Side-chain substitutions in a nanobody against a polymorphic toxin domain

A glutamate on one strand of the target meets all three binding loops of this nanobody, through backbone hydrogen bonds, packing and a salt bridge. The target is a polymorphic toxin type 50 domain-containing protein from Phascolarctobacterium.

Target sequence: MIKEKLRLGEISKTINADKQNRHIMGSRGYIDGRSYLDGDLAEAQRLVDELSTTGEAVFDSSDDWKNTERVVSDKFIGTHVDNENSKETRTKAAVIVYSKTGSHIYPRKVE

Starting nanobody (VHH): QVQLVESGGGLVQPGGSLRLSCAASGFTFSDYLMTWVRQAPGKGPEWIATITLISRTFYADSTKGRFTISRDNAKNTLYLQMTSLKPEDTALYYCARRYRDSSLGEVSYYRGPGTQVTVSS

Computed backbone of the complex, before any changes:
């Protein structure tokens, strides 16, 4: 499903810089309290190129695709920040968010 | 309860050096990024530096190249090494830890009482 949508141009692996900067510590667009990658926009692009289509598509309760994919890297990629207490956890796991005009990737907690 | 206690401030001549310490307790220190902030009399707070839990560092332009943030997770201690001090570095310096007290996305900070740094001839 994701591979075919990429082939047809319905979604793109190209990083959306504005959305991605919200998850990059030190960028002007970083939103304080959000999970953040270890690297910059170039690293985000490398991760999406490496990990896209290797994980699990996420669907809502109506079985509609949420335009996201849960992926896992062999290496630590960033830091998850807990929404309730701001505890930080190093992680190899991420979410890729797809759209037609670009994508972004952010760390997630491993269950 | 979260506690942060700064030390190492004092009076120093221009060009001098100081090392500030921040002793942390009441939380798992290694799970949080840490920040130094300063506040001069009559001015708003100024962010100085941030260090992540893997020791990546970020600095304000005003102190870049002169100040070094570091942490020792085994000692629950945050440090700020200051060199080439200038009169404009005179301020109350305090360390801070983020927390979120609301799911509405607002971030707040625990702070210590601070340690005074005075740079004067």
């Amino acid at each position: 499903m994701i591979k075919e949508k990429l082939r047809l141009g319905e979604i793109s692996k190209t990083i959306n810089a504005d959305k991605q900067n919200r998850h990059i510590m030190g960028s002007r667009g970083y939103i304080d309290g959000r999970s953040y990658l270890d690297g910059d926009l170039a690293e985000a692009q490398r991760l999406v190129d490496e990990l896209s289509t290797t994980g699990e598509a996420v669907f809502d309760s109506s079985d509609d695709w949420k335009n996201t994919e849960r992926v896992v890297s062999d290496k630590f990629i960033g830091t998850h920040v807990d929404n309730e207490n701001s505890k930080e956890t190093r992680t190899k796991a991420a979410v890729i968010v797809y759209s037609k005009t670009g994508s972004h990737i952010y760390p997630r907690k491993v269950e | 309860q979260v506690q942060l206690v700064e030390s190492g401030g004092g009076l120093v001549q221009p060009g001098g050096s100081l090392r500030l310490s921040c002793a942390a307790s009441g939380f798992t220190f290694s799970d949080y990024l840490m920040t130094w902030v300063r506040q001069a009399p009559g001015k708003g707070p100024e962010w100085i530096a941030t260090i992540t839990l893997i020791s990546r560092t970020f600095y304000a332009d005003s102190t870049k190249g002169r100040f070094t943030i570091s942490r020792d997770n085994a000692k629950n201690t945050l440090y700020l090494q200051m060199t080439s001090l200038k009169p404009e570095d005179t301020a109350l310096y305090y360390c801070a830890r983020r927390y979120r007290d609301s799911s509405l996305g607002e971030v707040s900070y625990y702070r210590g009482p601070g340690t005074q740094v005075t740079v004067s001839s």

All structures and binding outcomes here are predicted by computation, and none is measured. Residues are numbered sequentially along each chain, without an antibody scheme.

That glutamate is target E88. The site includes its strand, from S86 to R90, and loops bearing M25, Y30, D32, Y36 and D38. Each trial makes one substitution in the template, meaning the best binder so far, and is judged against it.

1. The Y32→Q variant is predicted to bind more weakly than the template. Binder Y32, in CDR1, rests against target S86 and K87, and with glutamine the complex cannot be modelled reliably. The flat ring may offer this strand a surface that a flexible amide cannot. Y32 stays.

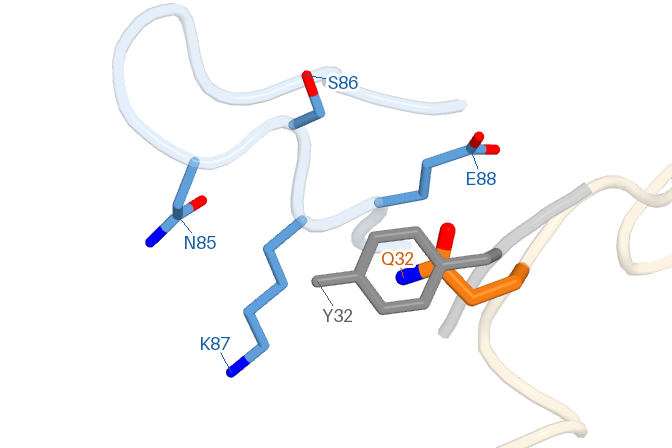
Y32→Q is shown near target S86 and K87, with the old side chain gray, the new one orange and target residues blue. Each close-up shows one of several predicted models, with close polar atoms joined by dashes; the text follows the consensus of the predictions, so the two can differ.

2. Under L53→F, predicted affinity falls sharply. Binder L53, in CDR2, lies against target E88, whereas the phenylalanine variant has no dependable placement. A rigid ring is probably too bulky beside the strand, and the template is unchanged.

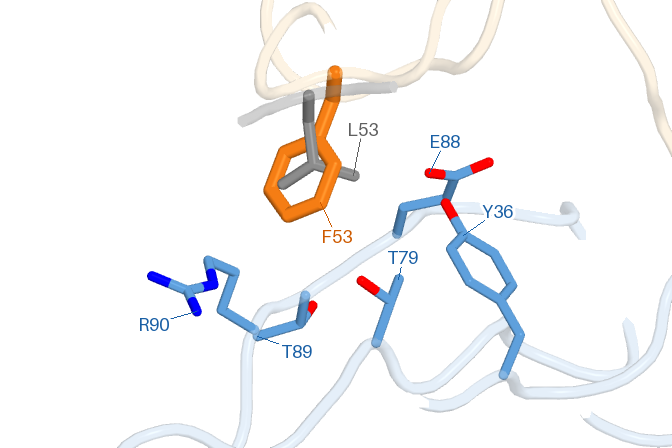
L53→F is shown with target Y36, E88 and R90.

3. Against the target, the I54→Y form is predicted to perform far worse than the template. Binder I54, also in CDR2, leans on target R90. Tyrosine can stack with arginine in principle, but no trustworthy complex emerges here, suggesting that the ring fits poorly. I54 is kept.

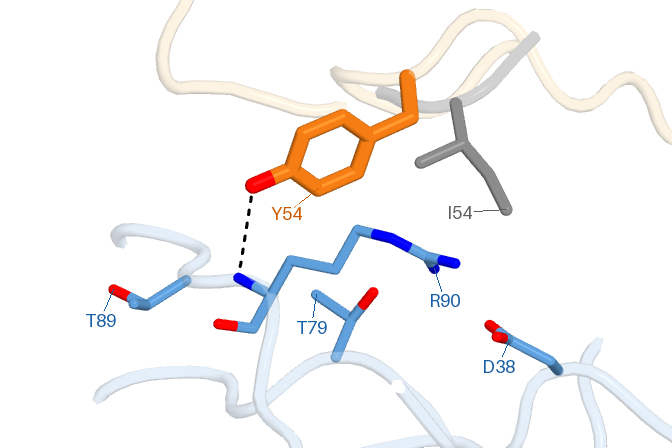
I54→Y is shown with target D38 and R90.

4. After R98→K, the binder is expected to bind much more loosely. Binder R98, in CDR3, hydrogen-bonds to target Y30 and forms salt bridges with target D32 and E88. Lysine keeps the charge, yet leaves the binding mode uncertain. Its single amine presumably cannot span the partners that arginine's broad guanidinium group reaches. R98 remains.

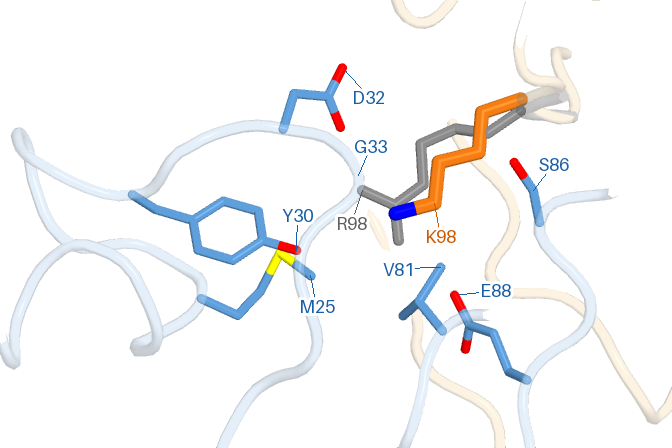
R98→K is shown among target Y30, D32 and E88.

5. The L53→W variant is expected to show far weaker binding than the template, and is dropped. Leucine's contact with target E88 gives way to a complex that cannot be placed with confidence. As with phenylalanine, excess bulk is the likely cause.

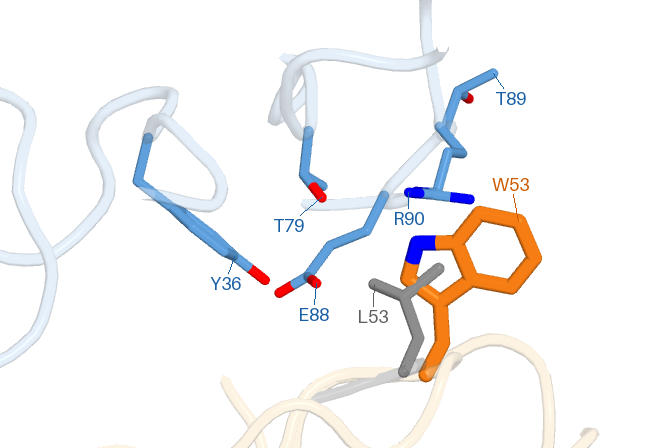
L53→W is shown beside target Y36, E88 and R90.

6. Under F58→Y, computed affinity hardly moves. Either ring at this CDR2 position sits against target M25 and G26, so the added hydroxyl appears to be tolerated without contributing much. The template keeps F58.

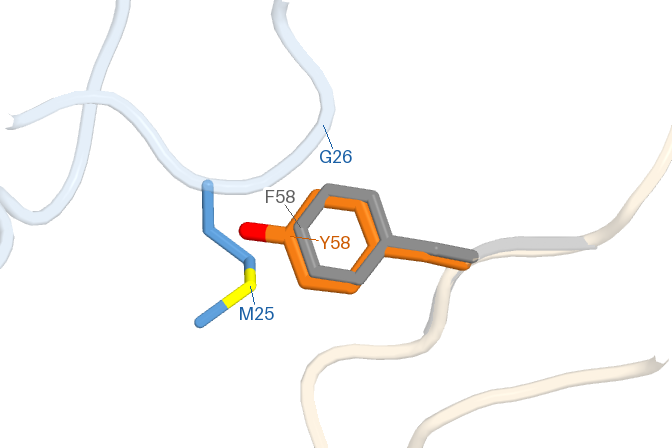
F58→Y is shown with target M25 and G26.

7. The L33→Y form performs far worse than the template in prediction. Binder L33, in CDR1, touches target M25 and E88, and its backbone hydrogen-bonds to E88. The variant yields no reliable arrangement, perhaps because tyrosine crowds this central part of the interface. L33 stays.

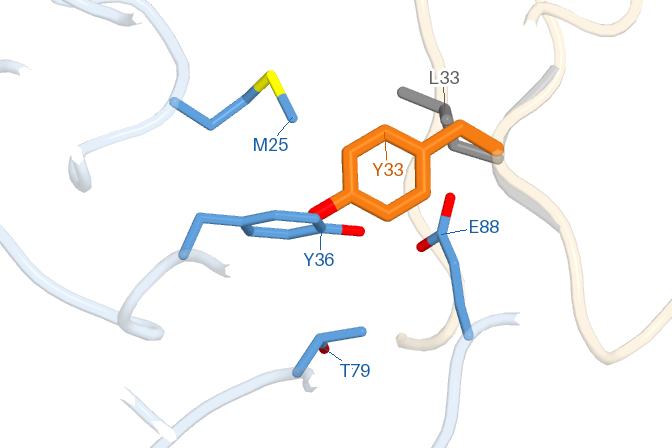
The L33→Y variant is laid onto the template's pose, near target M25, Y36 and E88.

8. After I54→M, the binder is predicted to hold much more loosely. Isoleucine meets target R90, while the methionine variant has no credible docking. Both side chains are hydrophobic, so this result and the tyrosine trial point to a need for isoleucine's compact, branched shape. I54 is retained.

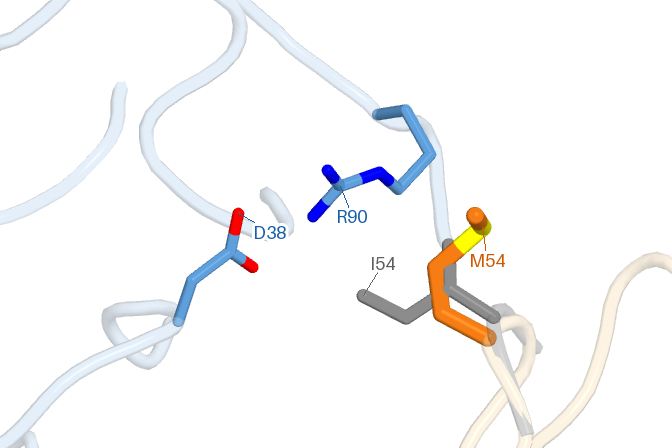
I54→M is shown near target D38 and R90.

9. The F58→M variant is expected to bind far more weakly than the template, and is set aside. Without the ring against target M25 and G26, the binder's position becomes uncertain. Glycine leaves the backbone exposed, and a flat ring probably covers that surface better than a flexible chain.

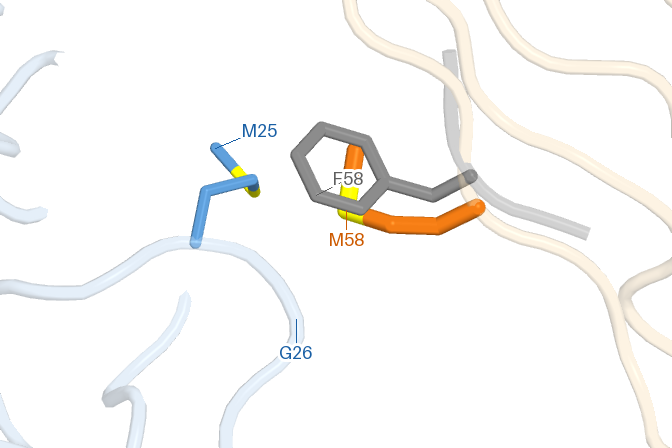
F58→M is shown beside target M25 and G26.

10. Under E106→R, predicted affinity rises. Neither residue at this CDR3 position makes a lasting contact with the target, so contacts do not explain the gain. The charge reversal might suit a site rich in acidic residues, or it might influence the loop's shape. This variant becomes the template.

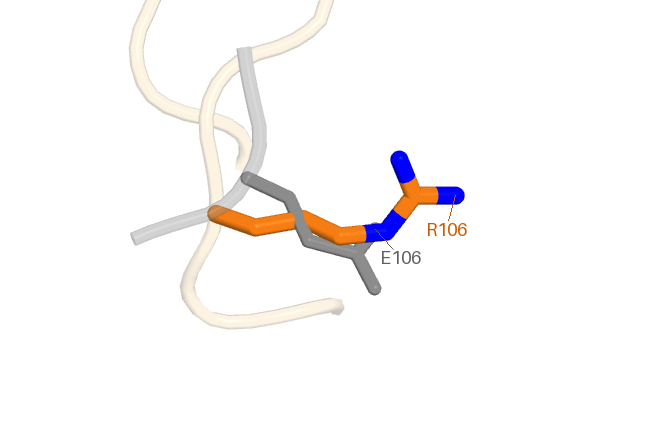
E106→R is shown with no target residue close enough to draw.

11. Against the target, the V107→L form is expected to fare far worse than the new template. Binder V107, in CDR3, abuts target D32, and leucine leaves no well-defined complex. The longer side chain may not fit so close to the target loop. V107 stays.

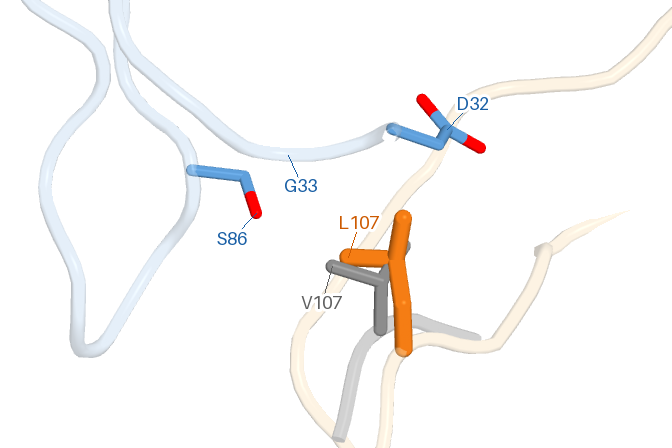
V107→L is shown with target D32, G33 and S86.

12. After F58→Y, now alongside R106, the binder is predicted to bind about as before. Tyrosine again preserves the contacts with target M25 and G26. Elsewhere, binder R100 loses its hydrogen bond to the backbone of target N83, at no evident net cost. The template still carries F58.

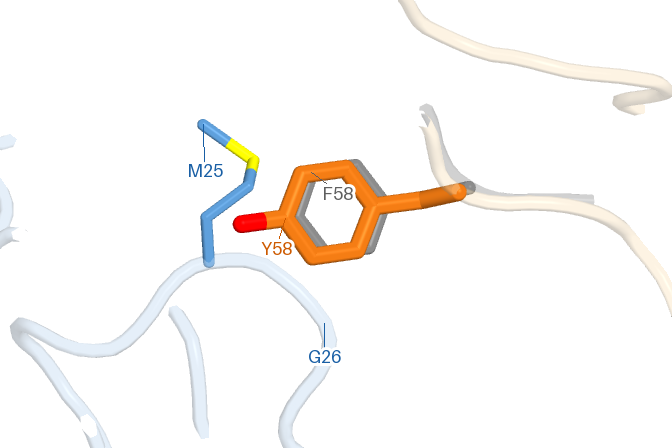
F58→Y is shown next to target M25 and G26.

13. The F58→A variant is predicted to show much weaker binding than the template, and is not kept. Alanine removes the ring that covers target M25 and G26, and no convincing complex remains. With tyrosine tolerated and methionine not, the position appears to need an aromatic face.

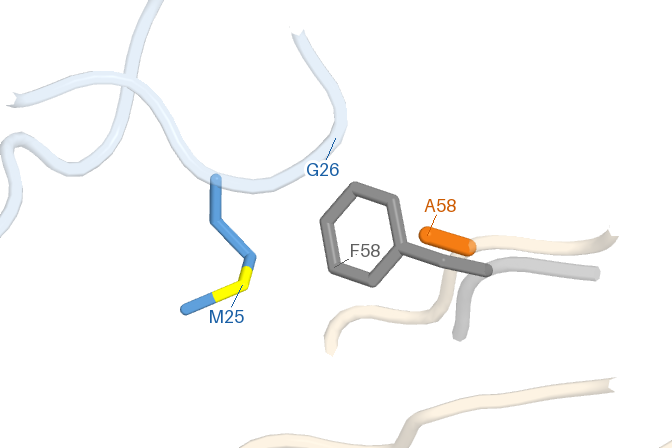
F58→A is shown with target M25 and G26.

14. Under R100→Q, modelled affinity moves upward. In the template, CDR3 residue R100 contacts target N83 and E84, hydrogen-bonds to the N83 backbone, and bonds to target S86 through its own backbone. Glutamine gives up the N83 hydrogen bond, keeps the rest and adds a side-chain bond to S86. A shorter, neutral amide may match this polar turn better, even with an acidic residue nearby. Q100 joins R106 in the template.

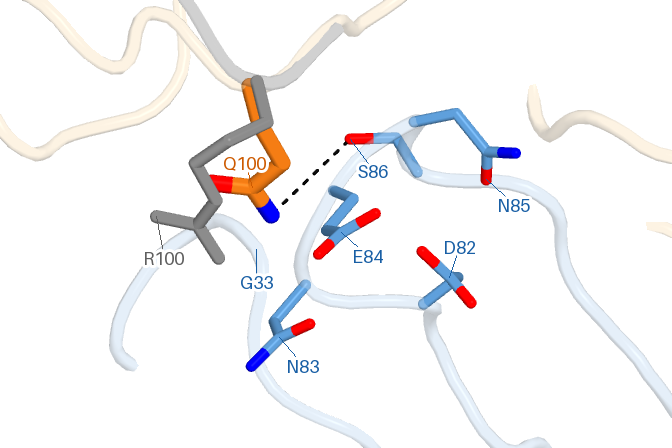
R100→Q is shown among target N83, E84 and S86.

15. The L53→I form is predicted to perform better than the template. Isoleucine keeps leucine's contact with target E88 and also reaches target R90, although binder L33 stops resting against E88. Moving the branch point seems to improve the fit without the bulk of phenylalanine or tryptophan. I53 is carried forward with Q100 and R106.

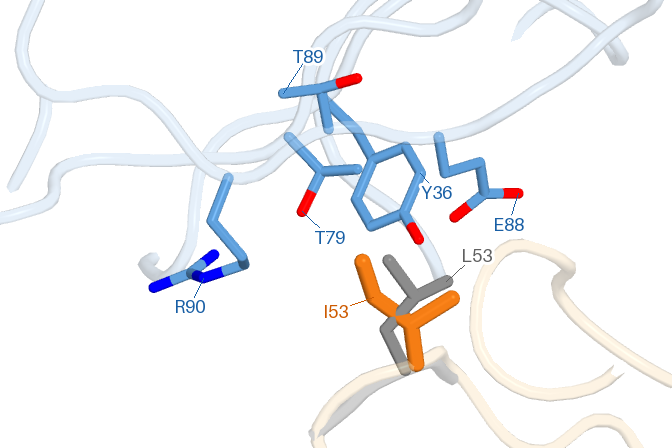
L53→I is shown beside target E88 and R90.

16. After D31→E, the binder is expected to bind much as before. Either acid at this CDR1 position lies against target K87, forms a salt bridge with it and shares a backbone-to-backbone hydrogen bond with target E88. The flexible lysine probably accommodates the extra length. D31 remains.

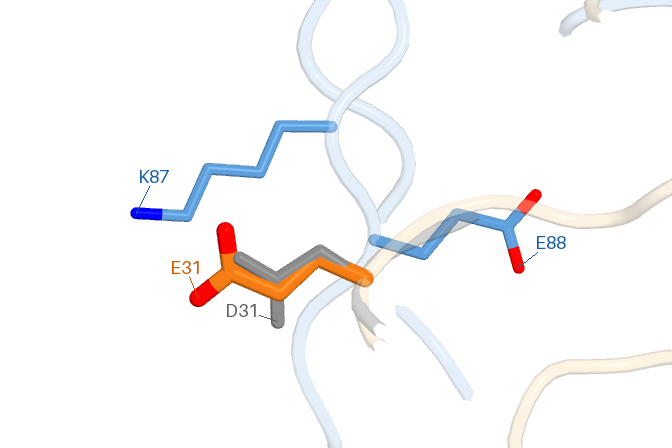
D31→E is shown with target K87 and E88.

17. The R98→S variant is predicted to bind more weakly than the template. Arginine's bonds to target Y30, D32 and E88 disappear, serine only grazes target S86, and the binder shifts. Binder L33 regains its packing against E88 but loses its backbone bond there, while binder Q100 no longer lies against target N83 and E84. Losing arginine's network plausibly accounts for the decline, though the contacts do not explain why lysine costs more in its earlier template. R98 is kept.

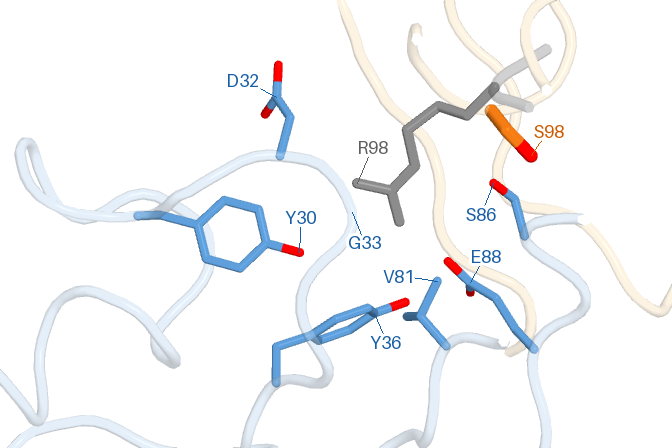
R98→S is shown among target Y30, D32, S86 and E88.

18. Under V107→T, predicted affinity stays about level. Threonine keeps valine's contact with target D32 and adds one with target G33. Binder Y109 also settles against D32, while binder L33 loses its backbone bond to target E88. Threonine resembles valine in size and branching, as leucine does not, so shape seems to matter more here than polarity. The template keeps V107.

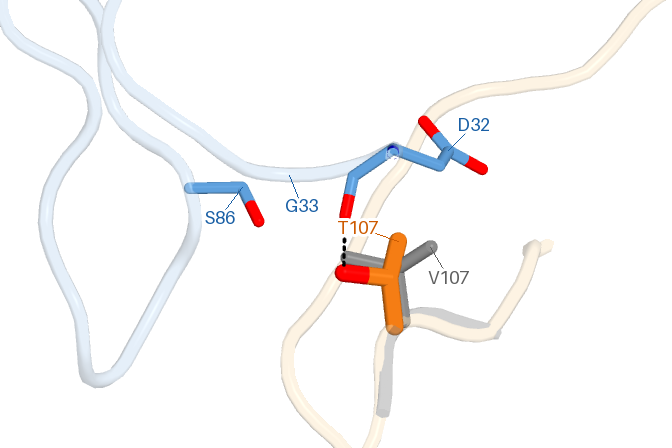
V107→T is shown near target D32 and G33.

The best design of the series carries L53→I/R100→Q/E106→R. It ranks far above the start in predicted binding, and its interface is modelled with confidence.

Final sequence: QVQLVESGGGLVQPGGSLRLSCAASGFTFSDYLMTWVRQAPGKGPEWIATITIISRTFYADSTKGRFTISRDNAKNTLYLQMTSLKPEDTALYYCARRYQDSSLGRVSYYRGPGTQVTVSS

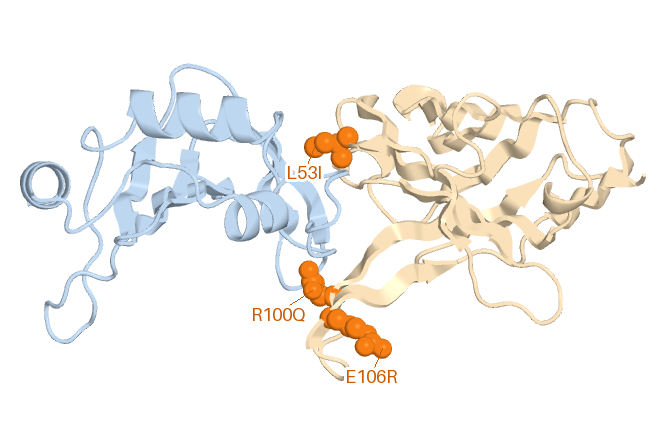
The whole final complex is shown with the target pale blue, the binder pale orange and the side chains of L53→I/R100→Q/E106→R as orange spheres.

For this target, the predictions favor a binder organized around target E88. Binder R98 bridges that glutamate and target D32 while bonding to target Y30, and neither lysine nor serine replaces it. In CDR1, they favor an acid of either length at 31 for target K87, tyrosine over glutamine at 32, and leucine over tyrosine at 33. In CDR2, they favor isoleucines at 53 and 54 against target R90, and phenylalanine or tyrosine at 58 over target M25 and G26.

The rest of CDR3 is predicted to do best with glutamine at 100 beside target S86, a small beta-branched residue at 107, and arginine over glutamate at 106, despite its lack of a steady contact. Binder T52, R56 and Y109 meet target Y36, D38 and D32 respectively, but no trial varies them. The predictions argue most strongly against added bulk at binder positions 33, 53, 54 and 107, methionine at 54, lysine at 98 and loss of the ring at 58.